Nanobody edits against ParE

The target was plasmid stabilization protein ParE from an unclassified Hyphomonas.

Target sequence: MILRLTPAAEHDLRRIFNEGVRLFGEAQARRYVEQIGKALRFVGDFPEAVRLREEFYRPVRVHRAGAHVIIFDIVGDEVIVIRIRHGHEDWSTD

Starting nanobody, numbered sequentially rather than by an antibody scheme: QVQLVETGGGLVQAGGSLRLSCAASGRTIINYAMAWFRQAPGTEREFVALIDWEGDTYYADSVKGRFVISRDNDKNMAYLQMNSLKSEDTAIYYCGAVLRRRLGGGRNYGEFDYWGQGTQVTVSS

Here is the predicted structure of the unmutated complex.
């Protein structure tokens, strides 16, 4: 299956890295982004392992990666990562 | 065809440990990812842990640091070591298997290819 990030999700990932560098330094930020990268590979390879959540205004799949959640959907042969949001944000109302 | 049989479930007190086993037969699991899912009454089946054919592991956040998935390809087995059990871990635990996907053509995206019948884990307070 082909994994794709929306432009918003790509921006989310860059913001996570930049904030990580500011707060914890480059080495720790790289390790954290690598952890998110592993989670992205997981959802791309095994998207059906993550249940479809229908309690939001649209059905999406939500996978936690560290302090963040990967919000994605399966569209045809692609896994589309919609957002990568901080777990303490109220993304469920967006 | 691969048949999967889970064992090791039971009743355990909160804070305790259990080890689940998944015995595969029919084919070697060497080219399969092996996973554990669970389902509590009134809920949908949820992902717990996965170990792929290269040995890389993935965990649901709710179990990370407490559960350890492993495999023994020579014995055709997958395992789930469950430590520091909580009442919310009470569920039927299912072993699943999915064939290794190849770049540029993989399409094993509907469901896992094989499932066991499940084993009950009950955590009392």
């Amino acid at each position: 299956m082909i994994l794709r990030l929306t432009p918003a999700a790509e921006h989310d990932l860059r913001r996570i890295f930049n904030e990580g560098v500011r707060l914890f330094g480059e080495a720790q930020a790289r390790r954290y982004v690598e952890q998110i990268g592993k989670a992205l590979r997981f959802v791309g390879d095994f998207p059906e392992a993550v249940r479809l959540r229908e309690e939001f205004y649209r059905p999406v799949r939500v996978h936690r990666a560290g302090a963040h959640v990967i919000i994605f959907d399966i569209v045809g042969d692609e896994v589309i990562v919609i957002r990568i949001r901080h777990g303490h944000e109220d993304w469920s109302t967006d | 065809q691969v048949q999967l049989v889970e064992t090791g479930g039971g009743l355990v007190q909160a804070g305790g440990s259990l080890r689940l086993s998944c015995a595969a037969s029919g084919r070697t699991i060497i080219n399969y990812a092996m996973a554990w899912f669970r389902q509590a009454p009134g809920t949908e089946r949820e992902f717990v842990a996965l170990i792929d054919w290269e040995g890389d592991t993935y965990y649901a956040d709710s179990v990370k640091g407490r559960f350890v998935i492993s495999r023994d390809n020579d014995k055709n087995m997958a395992y789930l070591q469950m430590n520091s059990l909580k009442s919310e871990d009470t569920a039927i635990y299912y072993c699943g298997a999915v064939l290794r996907r190849r770049l540029g053509g993989g399409r094993n995206y509907g469901e896992f290819d094989y499932w066991g019948q499940g084993t009950q884990v009950t955590v009392s307070s």

All structures and effects on binding were computed, and none was measured experimentally.

1. The first design made D52E/Y59F in the binder's CDR2. The starting nanobody served as the baseline and had no reliable placement on the target, so its contacts were unknown. With these edits, the prediction was looser binding. The variant could not be placed reliably either, leaving the result unexplained.

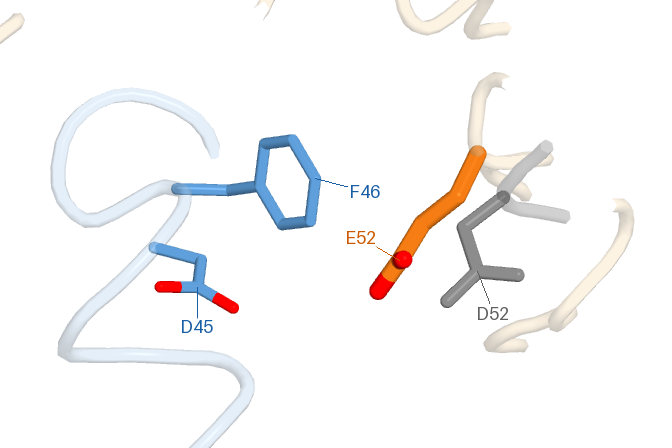
D52E with target D45 and F46, showing the old side chain in gray, the new one in orange and target residues in blue. Throughout, dashed lines are the polar contacts of just the one model drawn; the text follows the consensus of the predictions, so the two can differ.

2. Y58F/G110S removed a hydroxyl in CDR2 and gave a CDR3 glycine a small polar side chain, both at positions with unknown contacts. The models suggested that this variant might well bind less tightly than the baseline. Its position stayed uncertain, and the two effects could not be separated.

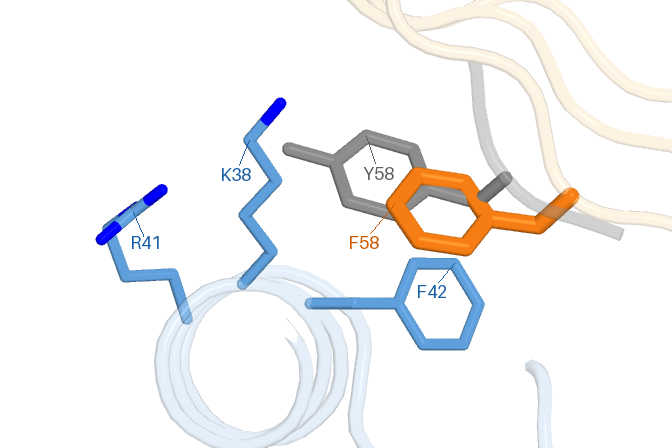
Y58F with target K38, R41 and F42.

3. Y58I/R101H exchanged the same tyrosine for a branched aliphatic residue and a CDR3 arginine for histidine. Against the target, the variant was predicted to perform worse than the baseline. No dependable interface emerged to show why.

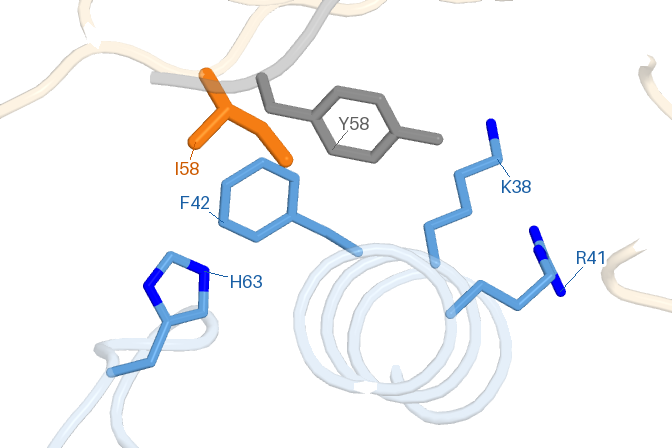
Y58I with target K38, R41, F42 and H63.

4. D56N/Y109F removed a negative charge from CDR2 and a hydroxyl from CDR3, again with no known partners. Modelled in complex, the variant seemed about the same as a binder, and it was not kept. Binder F109 lay against target M1, while N56 found no consistent partner.

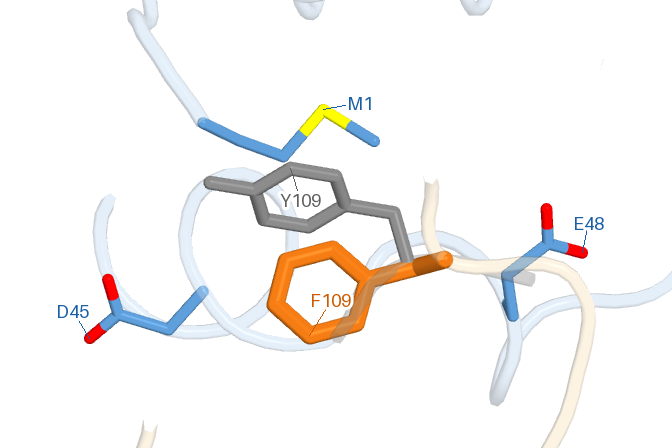
Y109F with target M1, D45 and E48.

5. Y109H/G110L changed two adjacent CDR3 residues of the starting nanobody. Introducing the pair loosened predicted binding. Leucine may have restricted a loop that relied on glycine's flexibility, but there was no trustworthy complex to support that reading.

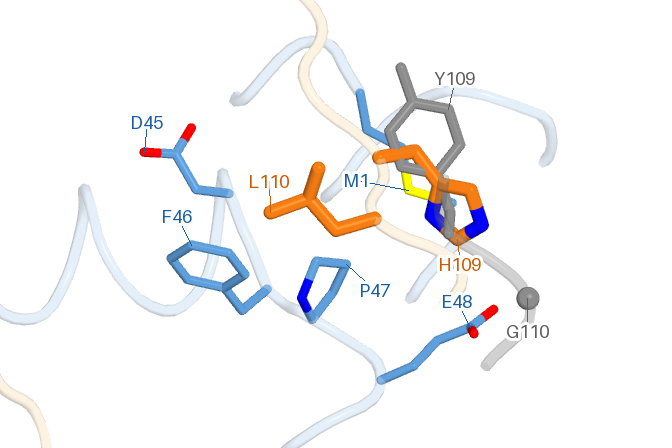
Y109H/G110L with target M1, D45, F46, P47 and E48.

6. G110P/F112Y put a rigid proline in place of that glycine and added a hydroxyl to a nearby CDR3 ring. By the computed estimate, the variant might well hold the target less tightly than the baseline. Its placement was unresolved, so lost backbone freedom was again only a possible cause.

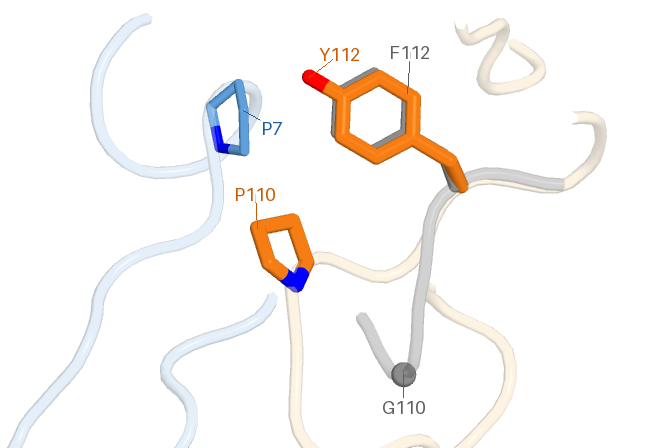
G110P/F112Y with target P7, the earlier binder superimposed on the variant's pose.

7. L50F/Y109L added an aromatic ring in CDR2 and removed one from CDR3, where the original contacts were unknown. The variant was predicted to fare worse against the target than the baseline. It had no clear binding mode to explain this, and the starting sequence remained the baseline.

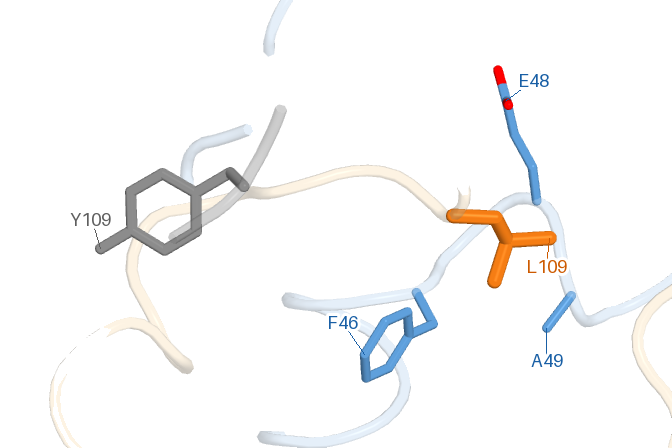
Y109L with target F46, E48 and A49, the earlier binder superimposed on the variant's pose.

8. D52Y/Y109T replaced a CDR2 acid with tyrosine and a CDR3 tyrosine with the smaller threonine. Neither old residue had established contacts. In the modelled complex, this appeared to be a far stronger binder, and it became the baseline. Binder Y52 rested against target R41 and hydrogen-bonded to target D45, while T109 only grazed target M1. Trading a carboxylate for a hydrogen-bond donor near an acidic residue plausibly helped, though reduced bulk at 109 may also have contributed.

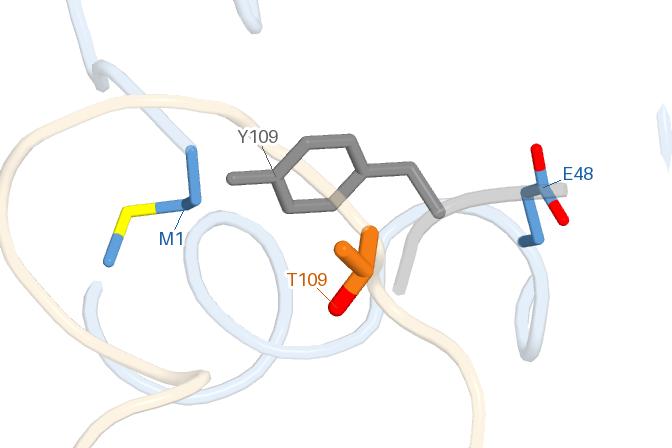
Y109T with target M1 and E48.

9. L50Y/D56W altered a leucine that packed against target F42 and F46 and an aspartate that formed salt bridges with target K38 and R41. With both edits in place, predicted binding was far looser. The nanobody no longer had a reliable placement. Tryptophan could not replace the charge pairing, and tyrosine may have crowded the target's two phenylalanines.

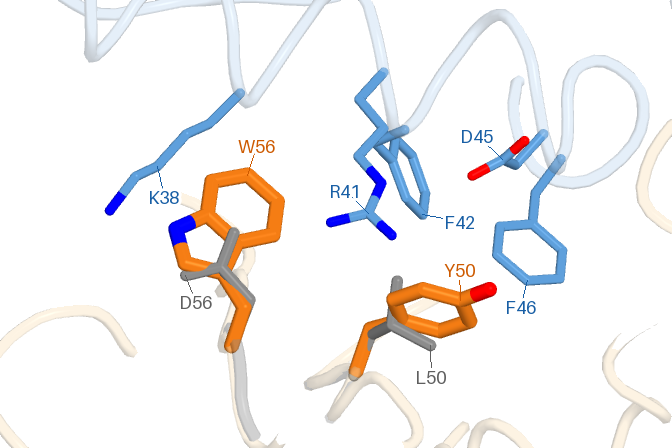
L50Y/D56W overlaid on the baseline's pose, with target K38, R41, F42, D45 and F46.

10. L50I/Y58D changed the same leucine and a tyrosine that contacted target K38, A39, F42 and H63, with a hydrogen bond to the last. The models indicated that the variant might well bind far less tightly than the baseline. Its position became uncertain. A short, charged aspartate was probably a poor cover for this largely nonpolar surface, although isoleucine's different branching could also have mattered.

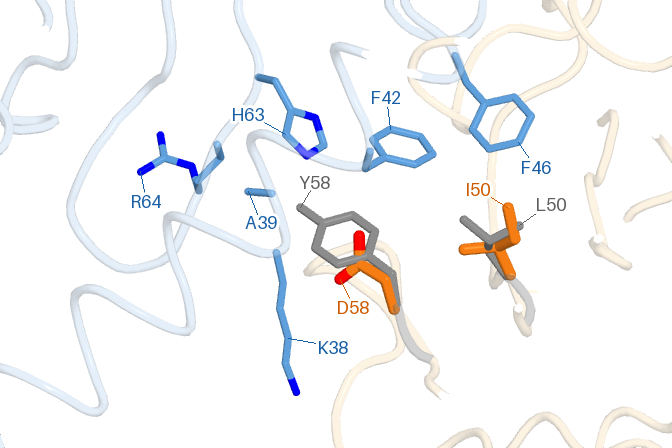
L50I/Y58D overlaid on the baseline's pose, with target K38, A39, F42, F46, H63 and R64.

11. R107K/N108H changed two CDR3 residues that brushed target M1, with N108 also lightly touching target P47. The variant was predicted to perform better than the baseline, and both edits were carried forward. Binder K107 and H108 made only glancing contact with target M1, so the contacts did not explain the gain.

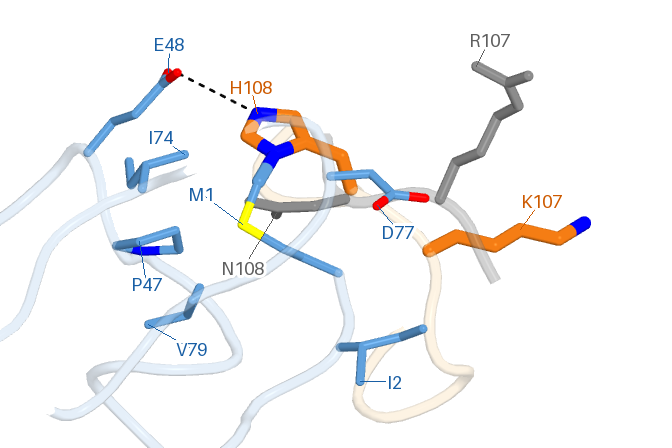
R107K/N108H with target M1, I2, P47, E48, I74, D77 and V79.

12. L103Y/G106V enlarged a CDR3 leucine that sat against target D45 and F46 and a glycine that skimmed target M1 and I2. Modelled with the target, the variant seemed a weaker binder. V106 packed against target M1, but Y103 had no stable contact, and the backbone of binder G104 lost its hydrogen bond to target D45. The added bulk may have shifted this stretch of the loop.

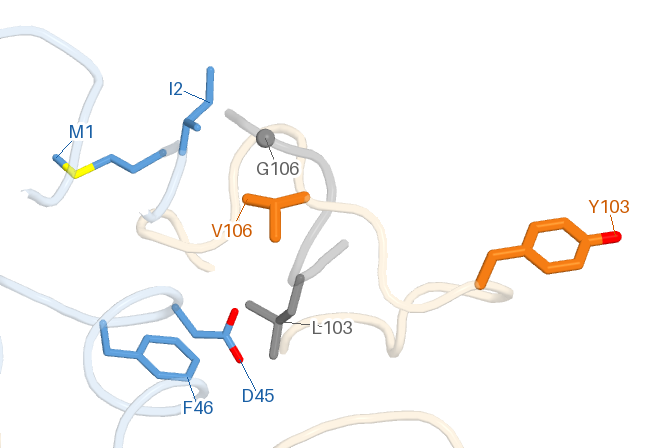
L103Y/G106V with target M1, I2, D45 and F46.

13. Y52N/K107R replaced the tyrosine that now lay against target R41, F42 and F46 and hydrogen-bonded to target D45, and restored arginine where lysine grazed target M1. Introducing these edits gave far looser predicted binding, with no dependable complex. Arginine at 107 had been compatible with a defined interface in design 8, so losing the ring at 52 was the likelier cause.

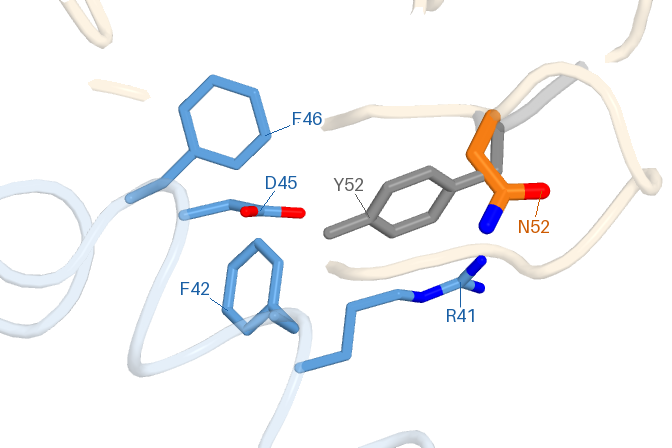
Y52N overlaid on the baseline's pose, with target R41, F42, D45 and F46.

14. Y52I/F112I put isoleucine in place of that tyrosine and of a CDR3 phenylalanine that met target F46. As computed, the variant might well bind much less tightly than the baseline. It could not be positioned with confidence. The pair removed two rings from around target F46 and the hydroxyl that bonded to target D45, which isoleucines probably could not make up for.

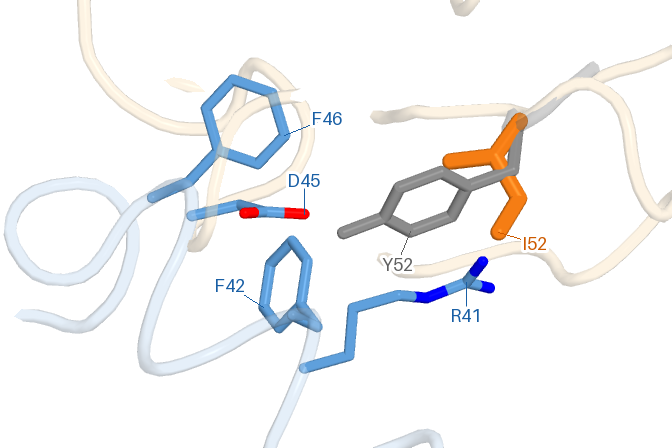
Y52I overlaid on the baseline's pose, with target R41, F42, D45 and F46.

15. L50F/G106P enlarged the leucine on target F42 and F46 and stiffened the loop where glycine brushed target M1 and I2. Predicted performance was far worse than the baseline's. F50 kept both partners, P106 grazed target M1, and binder G105 gained a backbone hydrogen bond with that residue. However, binder Y52 lost target F46, and binder G104 lost its bond to target D45. Either edit may have displaced neighbours that mattered more than the new contact.

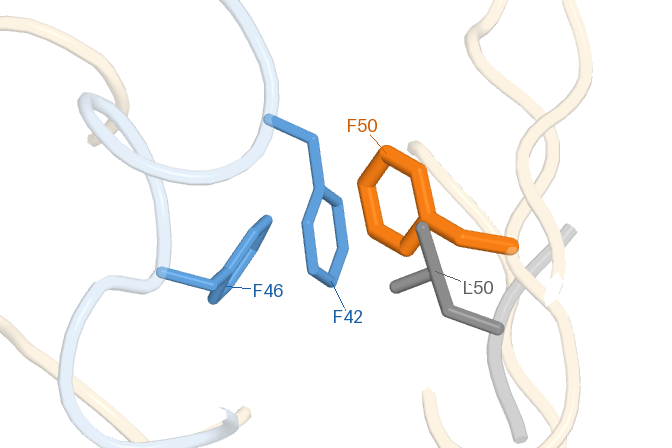
L50F with target F42 and F46.

16. L103A/G104K shortened the leucine on target D45 and F46 and replaced the glycine whose backbone bonded to target D45. In the model, the variant looked a far weaker binder. A103 only brushed target D45, and K104 only brushed target M1. Binder Y58 gained packing against target K38 and A39, and binder F37 replaced F47 against target A49, but Y52 lost target F42 and D56 lost its salt bridge to target K38. Loosening CDR3 seemed to have disturbed the wider interface.

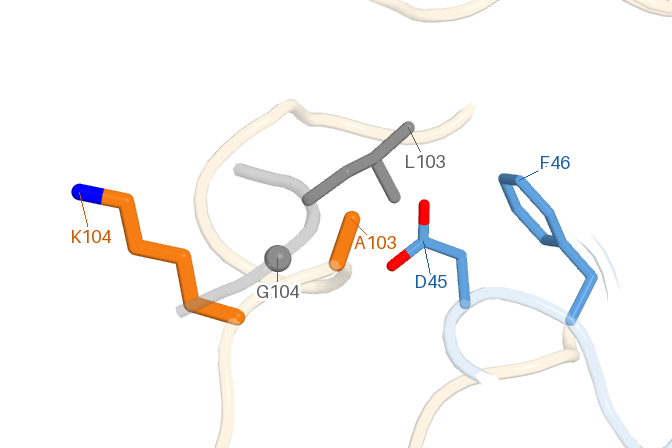
L103A/G104K with target D45 and F46.

17. L50T/F112W made the leucine on target F42 and F46 smaller and more polar, and enlarged the binder ring that met target F46. With this pair, binding was expected to be far looser. No reliable placement remained. Threonine may have underfilled the hydrophobic contact, tryptophan may have overfilled it, or both.

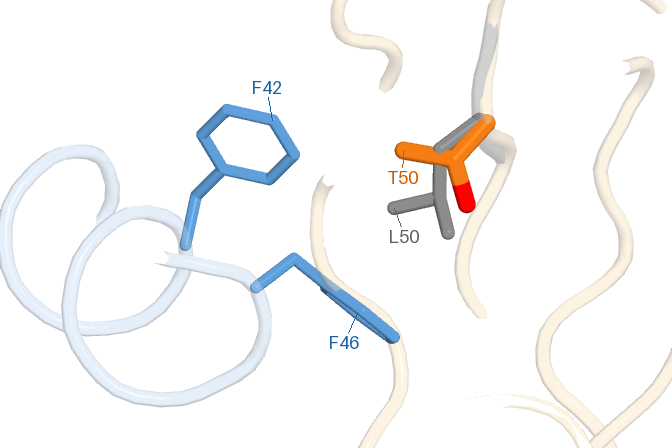
L50T overlaid on the baseline's pose, with target F42 and F46.

18. G106R/F112L changed the glycine near target M1 and I2 and the phenylalanine on target F46. The models suggested that the variant might well bind about as tightly as the baseline, which was retained. R106 packed against target I2 and D77 and formed a salt bridge with the latter, while L112 still reached target F46. Binder Y52 gained packing against target D45, as did Y58 against target K38 and A39, but L50 and Y52 lost target F42, and F47 lost target A49. Gains and losses may have cancelled.

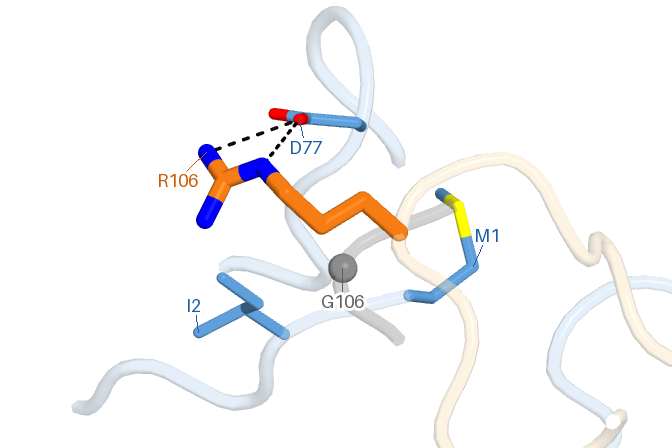
G106R with target M1, I2 and D77, the earlier binder superimposed on the variant's pose.

19. Y58F/E111R removed the hydroxyl from a tyrosine that lay on target F42 and bonded to the backbone of target K38, and reversed the charge of a CDR3 residue with no consistent partner. The variant was predicted to outperform the baseline, and both edits were kept. F58 packed against target K38, A39 and F42, binder D56 added packing against target K38, and R111 still lacked a steady contact. Closer nonpolar packing or the altered charge could have helped. Y58F had also appeared in the lower-ranked design 2, so any benefit probably depended on the surrounding sequence.

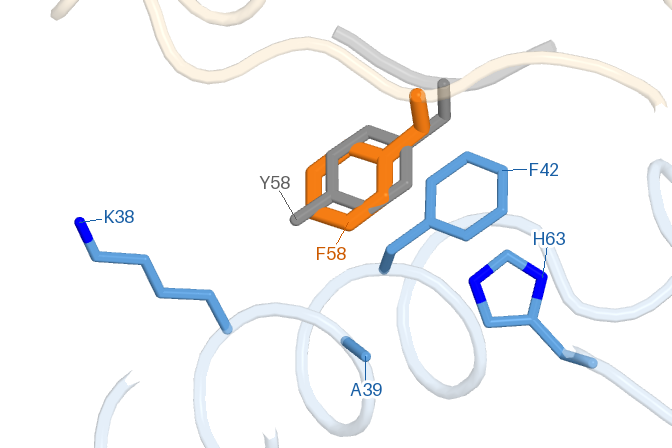
Y58F with target K38, A39, F42 and H63.

Design 19 was the best overall. It carried D52Y/Y58F/R107K/N108H/Y109T/E111R, had a confidently modelled interface and was predicted to bind far better than the starting nanobody.

Final sequence: QVQLVETGGGLVQAGGSLRLSCAASGRTIINYAMAWFRQAPGTEREFVALIYWEGDTFYADSVKGRFVISRDNDKNMAYLQMNSLKSEDTAIYYCGAVLRRRLGGGKHTGRFDYWGQGTQVTVSS

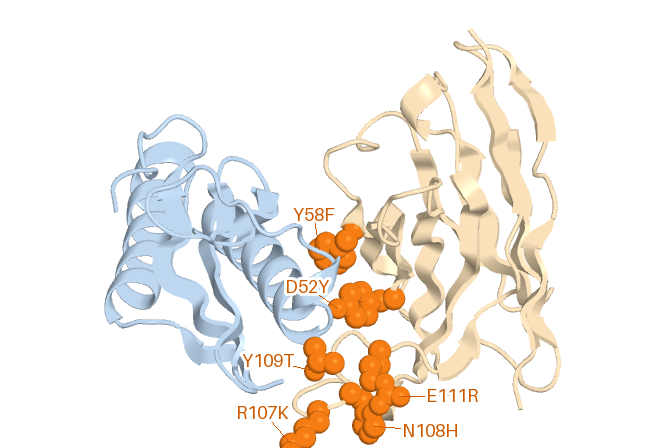
The final complex, with the target in pale blue, the binder in pale orange and side chains that differ from the start as orange spheres.

The predictions favored a binder that covered target F42 and F46 with well-fitted hydrophobic side chains and satisfied the charged residues beside them. In CDR2, that meant leucine at 50, a tyrosine at 52 that both packed and hydrogen-bonded to target D45, and an aromatic ring at 58, supported by framework F47. Binder acids E54 and D56 paired with target R41, and D56 also with target K38. In CDR3, V98, L103 and F112 covered target F46, though leucine at 112 was tolerated in one pairing. The backbones of binder G104 and G110 bonded to target D45, while G106 and T109 bonded to target M1.

The predictions disfavored designs that replaced binder L50 or L103, removed the ring at 52 or 58, put tryptophan in place of D56, or gave up glycine at 104 or 110. Every edit came in a pair, so these preferences were inferences. Once the interface had formed, predicted gains came from designs that kept its rings, acids and glycines while varying peripheral binder positions such as 107, 108 and 111.